Engineer: The target is ribonuclease HII from Eubacteriales: MYTGENKLVIPYNSDDGKPFEDINMWNMGYKLVAGIDEAGRGPLAGPVVAACVILPKNELPDGILDKNNNIRDSKRLSPAQRESLYQIIMSSAIAVGIGRVGPEQIDEINILNATRIAMEQAIHNCSCQPDCVLIDAVELYNCPFPQYSFTKGDIRSLAIAAASIIAKVTRDREMAEWALKYPEYGFDSHMGYGTKQHIECIQRFGLSPIHRKSFCKKIIIGNSKQA
The starting design is a nanobody: DVQLVESGGGSVQAGGSLRLSCAASGKTSRIKIMGWFRQAPGKEREGVAAGSYTSGSTYYADSVKGRFTVSLDNAENTVYLQMNSLKPEDTALYYCAATQANVGNALLSFYYDYWGQGTQVTVSS

Computed backbone of the complex, before any changes:
């Protein structure tokens, strides 16, 4: 149960016995603590999207830790629950920034460097400058702020969890738009991930302009030998 | 829960002017930024101009700077785009958009949750 005080009676999820890293940063004297996370490293198609979110210190939005809509359970959320949290985060965050790197650039510089660039863009596109940044398992090269990287950052930081939701919803909306332009691939179902359905569509119709060619080489090489 | 309706589009000759307006209705109290985007046939949608209700800041694409002026009317939940010295390259479907977030680059379409249906602007040579 969240108490709303700085001396937190620790609100836990099912696997978490530790205080949020956001609280540690506020206690160190940072005021504007940003969380950064990405969506879309694994798909065969579409962009990688990153988000930067600064949450209010000592005044968490209503419902962000609600039993039925808990941001800490982000991977277990339904699409409707995720959309609800998205609206809460977007309207109540001090600042939000989003970065995006498309499939062509992913092919040119690889997915890890593309993810770093998307995260750096997200920080740059934020409406105010953070005092420090909390990042899910990535170290940035071009960040002028103190950075703290954590494995499983989305469990350990409310701001990282918020960024995870913003990045995921933003990317899923873009993939739904691509499904309208390229309906034969099912982008509104699999979001570009390499499901059996998606791979079969690639084998049948070839690559669309939004496919990551570097991710699809094995699929394409097999088809070209049969032609 | 937010609806955007554009008006003011039409046909004009090069060098002419048009004024677009966009009225927001519904749950508008949390809108922080309103902006204008355009899409020409066969091209990607691009940001044109935007204004922040919270900071008063305005944002313009380089291609329209000095010719277009965005303005906000808080009392009417309305954003305007005054388009002067129009060129054939300005021909596009113009969309109004709104976001609840404070963002630093308001010309990027993925920040915007609410979109209008668009109003056509055609500039003949």
């Amino acid at each position: 149960m969240y108490t709303g005080e700085n001396k937190l009676v620790i609100p836990y999820n099912s696997d978490d016995g530790k205080p949020f890293e956001d609280i540690n940063m506020w206690n160190m004297g940072y005021k504007l603590v940003a969380g950064i996370d990405e969506a879309g490293r694994g798909p065969l198609a579409g962009p990688v999207v990153a988000a930067c979110v600064i949450l209010p210190k000592n005044e968490l939005p209503d419902g962000i830790l609600d039993k039925n809509n808990n941001i800490r359970d982000s991977k277990r959320l339904s699409p409707a629950q995720r959309e609800s949290l998205y609206q809460i985060i977007m309207s109540s965050a001090i600042a939000v920034g989003i970065g995006r790197v498309g499939p062509e650039q992913i092919d040119e510089i690889n997915i890890l460097n593309a993810t770093r660039i998307a995260m750096e863009q997200a920080i740059h596109n934020c409406s105010c400058q953070p005092d420090c940044v909390l990042i899910d398992a990535v170290e940035l090269y071009n960040c002028p702020f103190p950075q703290y990287s954590f494995t499983k950052g989305d469990i350990r930081s409310l701001a990282i969890a918020a960024a995870s939701i913003i990045a995921k919803v933003t990317r899923d909306r873009e993939m739904a738009e691509w499904a309208l332009k390229y309906p034969e691939y099912g982008f509104d179902s699999h979001m570009g991930y390499g499901t059996k359905q998606h791979i079969e569509c690639i084998q049948r119709f070839g690559l669309s302009p939004i496919h990551r060619k570097s991710f699809c080489k094995k699929i394409i090489i097999g088809n070209s030998k049969q032609a | 829960d937010v609806q955007l309706v554009e008006s003011g589009g039409g046909s004009v000759q090069a060098g002419g002017s048009l004024r677009l307006s966009c009225a927001a209705s519904g749950k508008t109290s949390r809108i922080k930024i309103m902006g204008w985007f355009r899409q020409a046939p066969g091209k990607e949608r691009e940001g044109v101009a935007a204004g922040s209700y919270t900071s008063g800041s305005t944002y313009y694409a380089d291609s329209v700077k000095g010719r277009f002026t965005v303005s906000l009317d808080n009392a009417e939940n309305t954003v305007y785009l005054q388009m002067n010295s129009l060129k054939p390259e300005d021909t596009a479907l113009y969309y109004c958009a709104a976001t609840q977030a404070n963002v630093g680059n308001a010309l990027l379409s993925f920040y915007y949750d609410y979109w209008g249906q668009g109003t056509q602007v055609t500039v003949s040579s």
How does it sit on the target?

Analyst: The prediction finds no reliable placement for it. All structures and outcomes here come from computation, not measurement. Residues are numbered sequentially along each chain, without an antibody numbering scheme.

Engineer: Is the K32E mutant, in the binder's CDR1, predicted to bind more strongly?

Analyst: Yes, much more strongly. The nanobody now takes a definite pose, with Glu32 hydrogen bonding to Ser127 in a target loop. A carboxylate readily accepts a hydrogen bond, which lysine cannot, and that may help settle the pose. This becomes the best design so far.

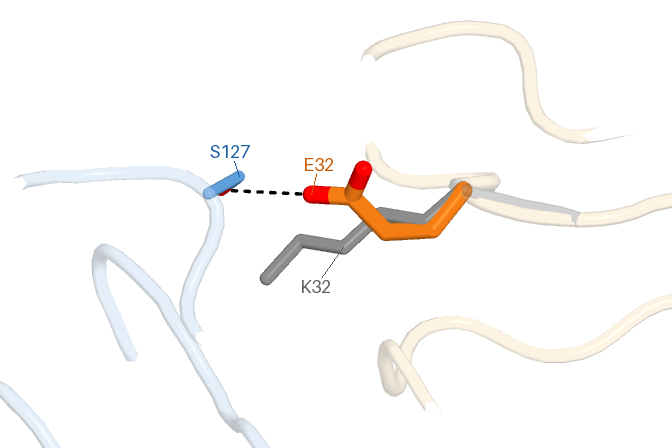
K32E beside target Ser127, with the old binder laid onto the new pose, the old side chain gray, the new one orange and target residues blue. The close-ups each come from a single predicted structure, whose polar contacts are dashed; the discussion ignores those that don't recur across predictions.

Engineer: Say whether F110L, in CDR3, raises predicted binding.

Analyst: It doesn't; it lowers it sharply. The binder's Phe110 lies against Arg173, Glu174 and Glu177 on a target helix, and with leucine the pose becomes uncertain. A flat ring probably covers those long side chains better than a smaller, branched group.

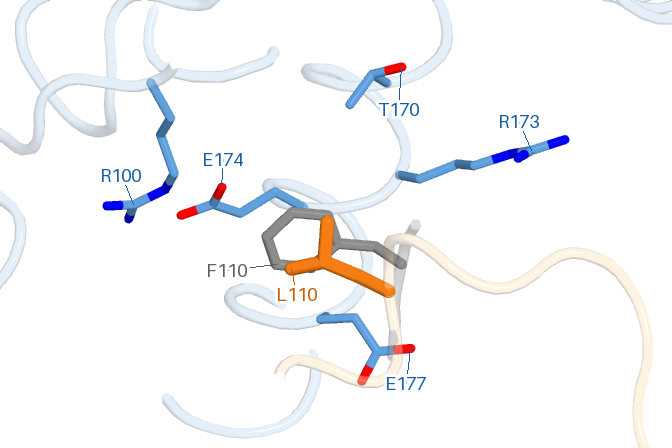
F110L with target Arg100, Thr170, Arg173, Glu174 and Glu177.

Engineer: Would you expect F110P to loosen the binder's hold?

Analyst: Yes, the modelled hold loosens greatly, and no dependable pose remains. Proline lacks phenylalanine's reach toward the helix and also constrains the backbone; either could matter.

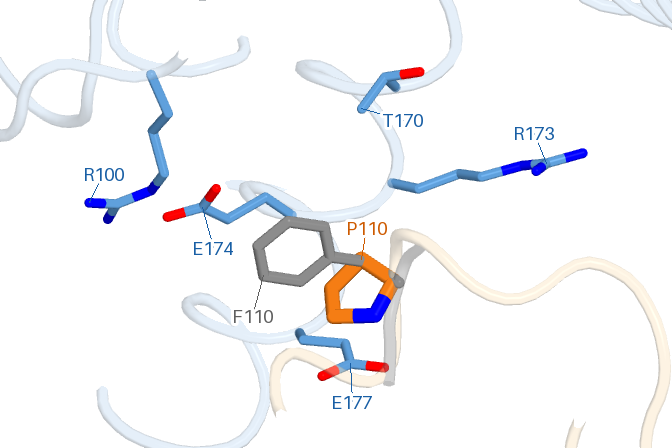
F110P with target Arg100, Thr170, Arg173, Glu174 and Glu177.

Engineer: How does Y111W, next along CDR3, stack up against the best design so far?

Analyst: Far behind it in predicted binding. Tyr111 touches the target's Ile98, on a strand, and Thr170, on a helix. Tryptophan keeps both and reaches target Arg100, while binder Asn102 gains a hydrogen bond to the backbone of target Asn125. These contacts don't explain the drop, though the larger ring may fit awkwardly.

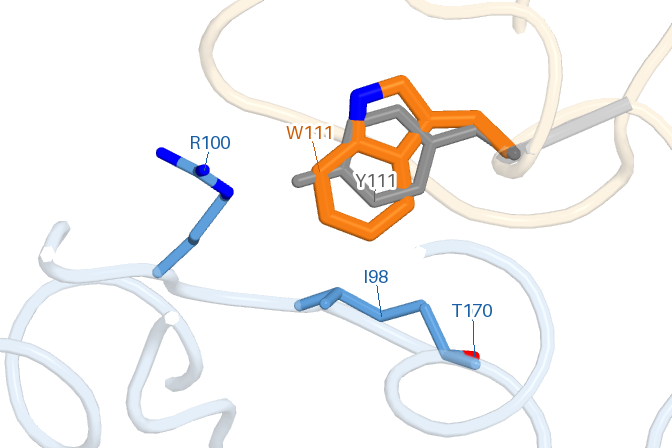
Y111W with target Ile98, Arg100 and Thr170.

Engineer: Is F110D a neutral change?

Analyst: No, it's predicted to be very detrimental, and the binder has no clear placement. Aspartate removes the ring and would put a negative charge near the target's Glu174 and Glu177, plausibly outweighing any attraction to Arg173.

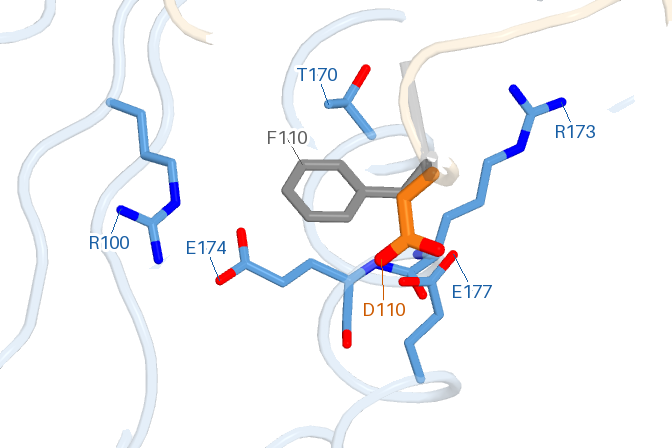
F110D laid onto the earlier design's pose, with target Arg100, Thr170, Arg173, Glu174 and Glu177.

Engineer: Can you tell me whether F110Y improves or worsens binding?

Analyst: It worsens computed binding considerably. Tyrosine keeps phenylalanine's helix contacts and adds a hydrogen bond to target Glu174, and the Asn102 bond to the target's Asn125 backbone appears again. The contacts leave this loss unexplained. Perhaps the hydroxyl costs more to accommodate than its bond repays.

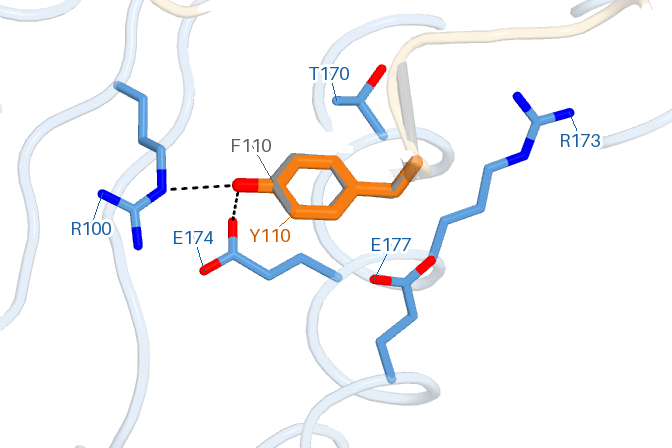
F110Y with target Arg100, Thr170, Arg173, Glu174 and Glu177.

Engineer: Is the R30Q+F110Y mutant predicted to bind more strongly?

Analyst: No, it appears to bind far more weakly than the best design so far. Arg30, in CDR1, hydrogen bonds to the backbone of target Ala93, which the shorter, uncharged glutamine may not manage. F110Y alone retains a pose and this pair doesn't, hinting that Arg30 helps position the binder.

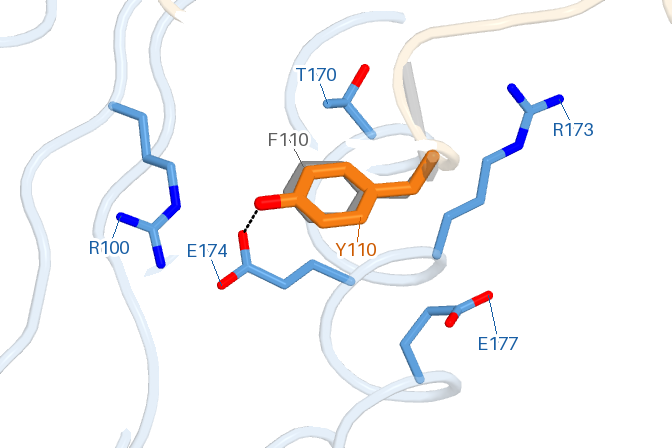
F110Y in the double mutant, with target Arg100, Thr170, Arg173, Glu174 and Glu177.

Engineer: Say whether Y111R raises binding.

Analyst: It doesn't; predicted binding falls steeply, and the pose is no longer trustworthy. The ring against target Ile98 and Thr170 gives way to a flexible, charged chain, probably a poor partner for that largely nonpolar patch.

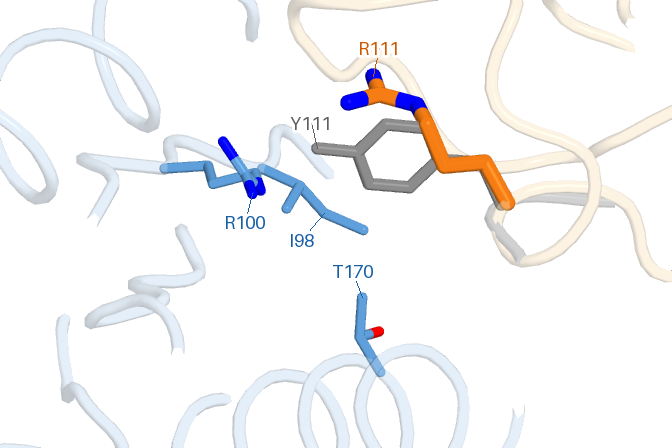
Y111R laid onto the earlier design's pose, with target Ile98, Arg100 and Thr170.

Engineer: Would you expect R30K+Y111Q to loosen the hold?

Analyst: Yes, it's predicted to loosen greatly, with no settled pose. Lysine keeps Arg30's charge but lacks the broad hydrogen-bonding group it offers the target's Ala93 backbone. Glutamine removes the ring against Ile98 and Thr170. Neither replacement appears alone, so the blame can't be divided.

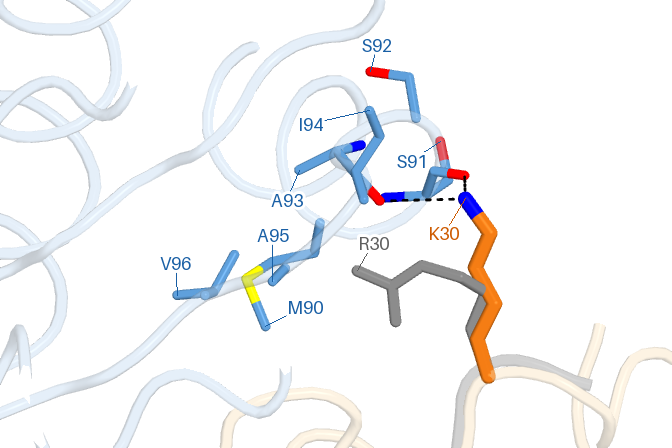
R30K with the target stretch from Met90 to Val96.

Engineer: How does E32K+V103N compare with the best design so far?

Analyst: Far behind it in the prediction, and without a convincing pose. It gives up Glu32's bond to target Ser127 and makes CDR3's Val103, which touches target Ile98, polar. Restoring the starting lysine could account for this by itself, so we learn little about Asn103.

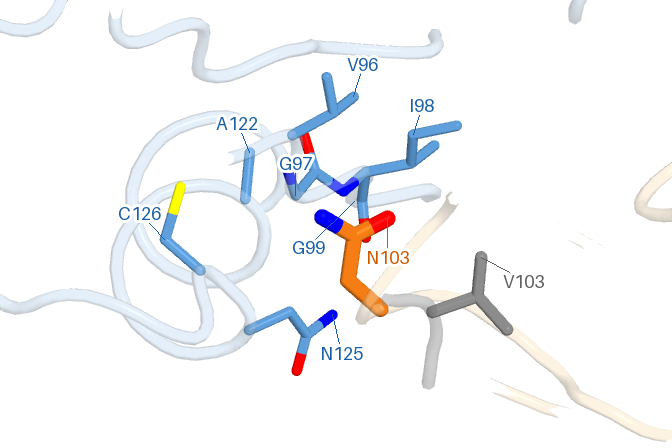
V103N laid onto the earlier design's pose, with target Val96, Gly97, Ile98, Gly99, Ala122, Asn125 and Cys126.

Engineer: Is F110V neutral for binding?

Analyst: No, it's computed to be strongly detrimental. Valine still touches the target's Glu174 and Glu177 but loses Arg173, presumably for lack of reach. The Asn102 bond to the target's Asn125 backbone shows up without rescuing it. Phe110 stays.

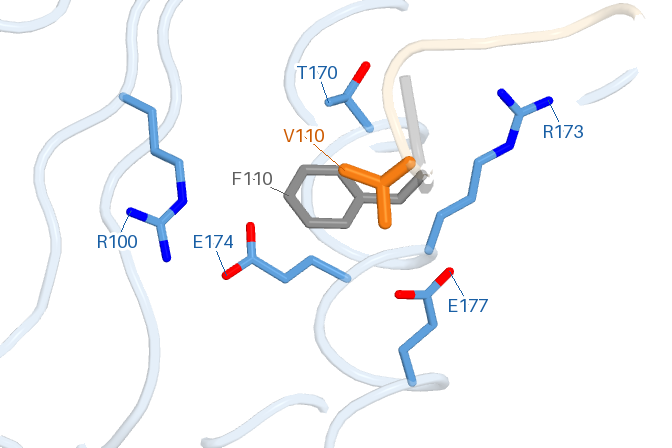
F110V with target Arg100, Thr170, Arg173, Glu174 and Glu177.

Engineer: Does A101V, in CDR3, improve or worsen binding?

Analyst: It worsens predicted binding by a wide margin. Ala101 nestles against Val96 and Ile98 on the target strand, and valine adds Met90. However, binder Asn102 loses its backbone hydrogen bond with Val96, and binder Thr54 leaves target Ser127. The extra bulk seems to push the loop off the strand.

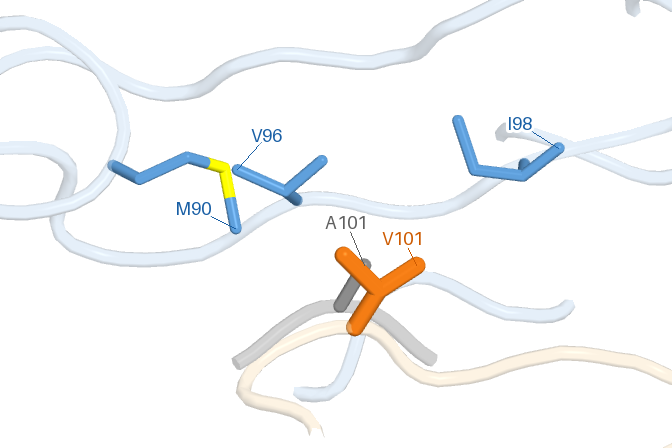
A101V with target Met90, Val96 and Ile98.

Engineer: Is the D113L mutant, also in CDR3, predicted to bind more strongly?

Analyst: No, it appears comparable. Asp113 touches and hydrogen bonds to target Tyr86 and forms a salt bridge with Arg173. Leucine trades the polar bonds for packing against Tyr86 and Gln87. Elsewhere, framework Glu44 meets target Lys181, and Phe110 reaches target Arg100. Gains and losses apparently cancel, and the replacement isn't kept.

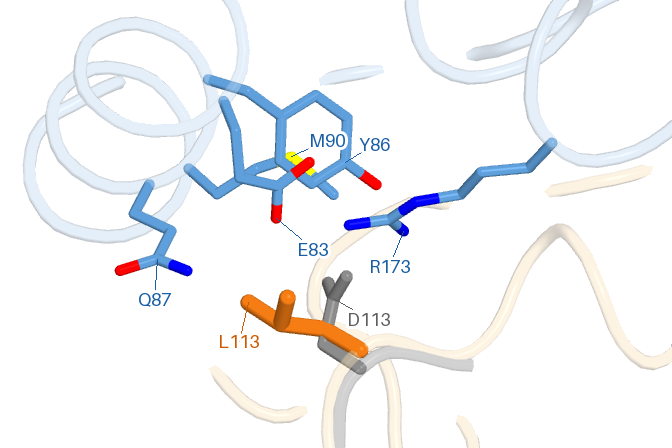
D113L with target Glu83, Tyr86, Gln87, Met90 and Arg173.

Engineer: Say whether Q100N+D113I raises binding.

Analyst: It does, plainly, in the prediction. In CDR3, Gln100 only rests against the target's helical Met90; the shorter Asn100 also hydrogen bonds to its backbone. Ile113 gives up aspartate's polar bonds and lies against Tyr86 and Met90, and binder Ala101 now touches Met90 too. A closer fit around that methionine may be the benefit, though neither replacement can be credited separately. Both carry forward in the new best design so far.

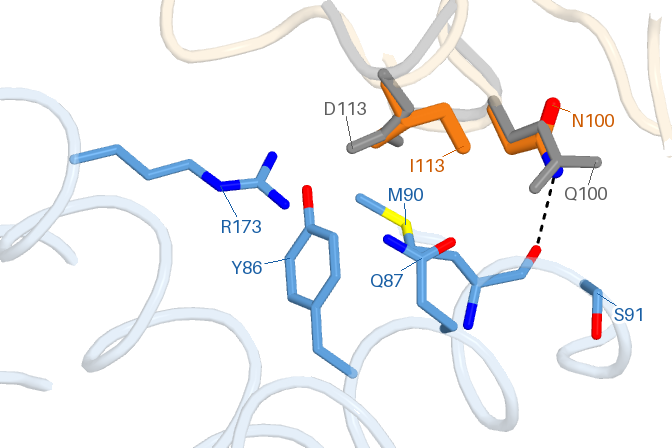
Q100N+D113I with target Tyr86, Gln87, Met90, Ser91 and Arg173.

Engineer: Would you expect T54K, in CDR2, to loosen the hold?

Analyst: No, the modelled hold is about the same. Thr54 touches target Ser127, and lysine keeps that contact while adding a hydrogen bond. Restraining a flexible, well-solvated side chain may cancel the gain. Thr54 stays.

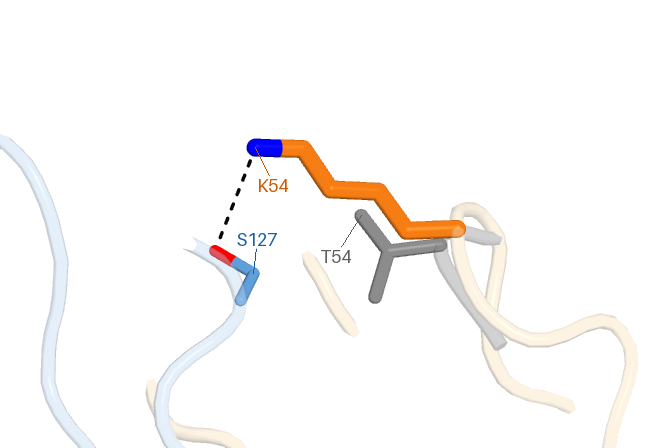
T54K beside target Ser127.

Engineer: How does N102G stack up against the best design so far?

Analyst: Clearly ahead in predicted binding, so it's kept. The binder's Asn102 pairs its backbone with target Val96 and Ile98, and its side chain touches Asn125. Glycine preserves the backbone bonds but loses the Asn125 contact, and binder Val103 no longer touches Ile98. Lost contacts don't explain a gain, but glycine's freedom may let the loop meet the strand with less strain.

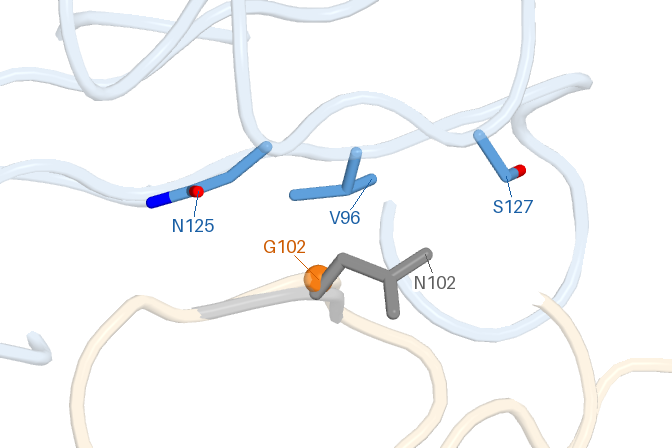
N102G with target Val96, Asn125 and Ser127.

Engineer: Which design is best overall?

Analyst: The one carrying K32E+Q100N+N102G+D113I: DVQLVESGGGSVQAGGSLRLSCAASGKTSRIEIMGWFRQAPGKEREGVAAGSYTSGSTYYADSVKGRFTVSLDNAENTVYLQMNSLKPEDTALYYCAATNAGVGNALLSFYYIYWGQGTQVTVSS
It has a confidently modelled interface and is predicted to bind far better than the start.

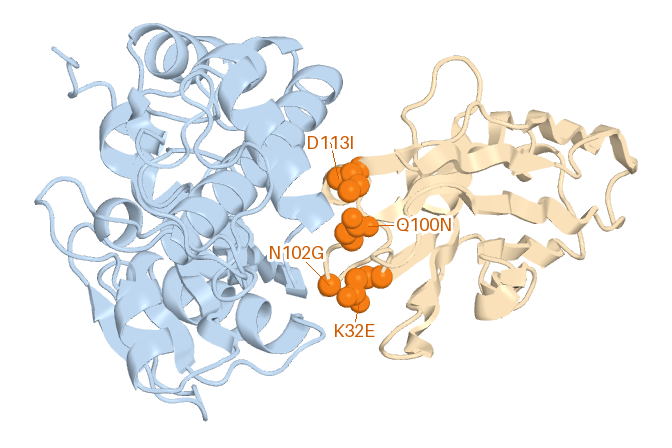
The whole final complex, with the target pale blue, the binder pale orange and side chains that differ from the start as orange spheres.

Engineer: What does this target want from a binder?

Analyst: The predictions favor a CDR3 that pairs its backbone with the target strand at Val96 and Ile98, using a small Ala101 and a flexible Gly102. They favor phenylalanine at binder position 110, against target Arg100, Arg173, Glu174 and Glu177, and tyrosine at 111, against Ile98 and Thr170. Beside these, binder Ser109 hydrogen bonds to Glu177.

Polar Asn100 and hydrophobic Ile113 are favored as a pair, the first bonding to the target's Met90 backbone and the second covering Tyr86 and Met90. In CDR1, the predictions favor Glu32 as an acceptor for target Ser127 and, less certainly, Arg30 as a donor to the Ala93 and Ile94 backbone. Position 54 tolerates threonine or lysine.

They argue against lysine at 32, extra bulk at 101, and swapping either aromatic residue, even for a similar ring. An added hydrogen bond is not enough to justify a replacement, since a side chain that makes one can leave predicted binding flat or much weaker.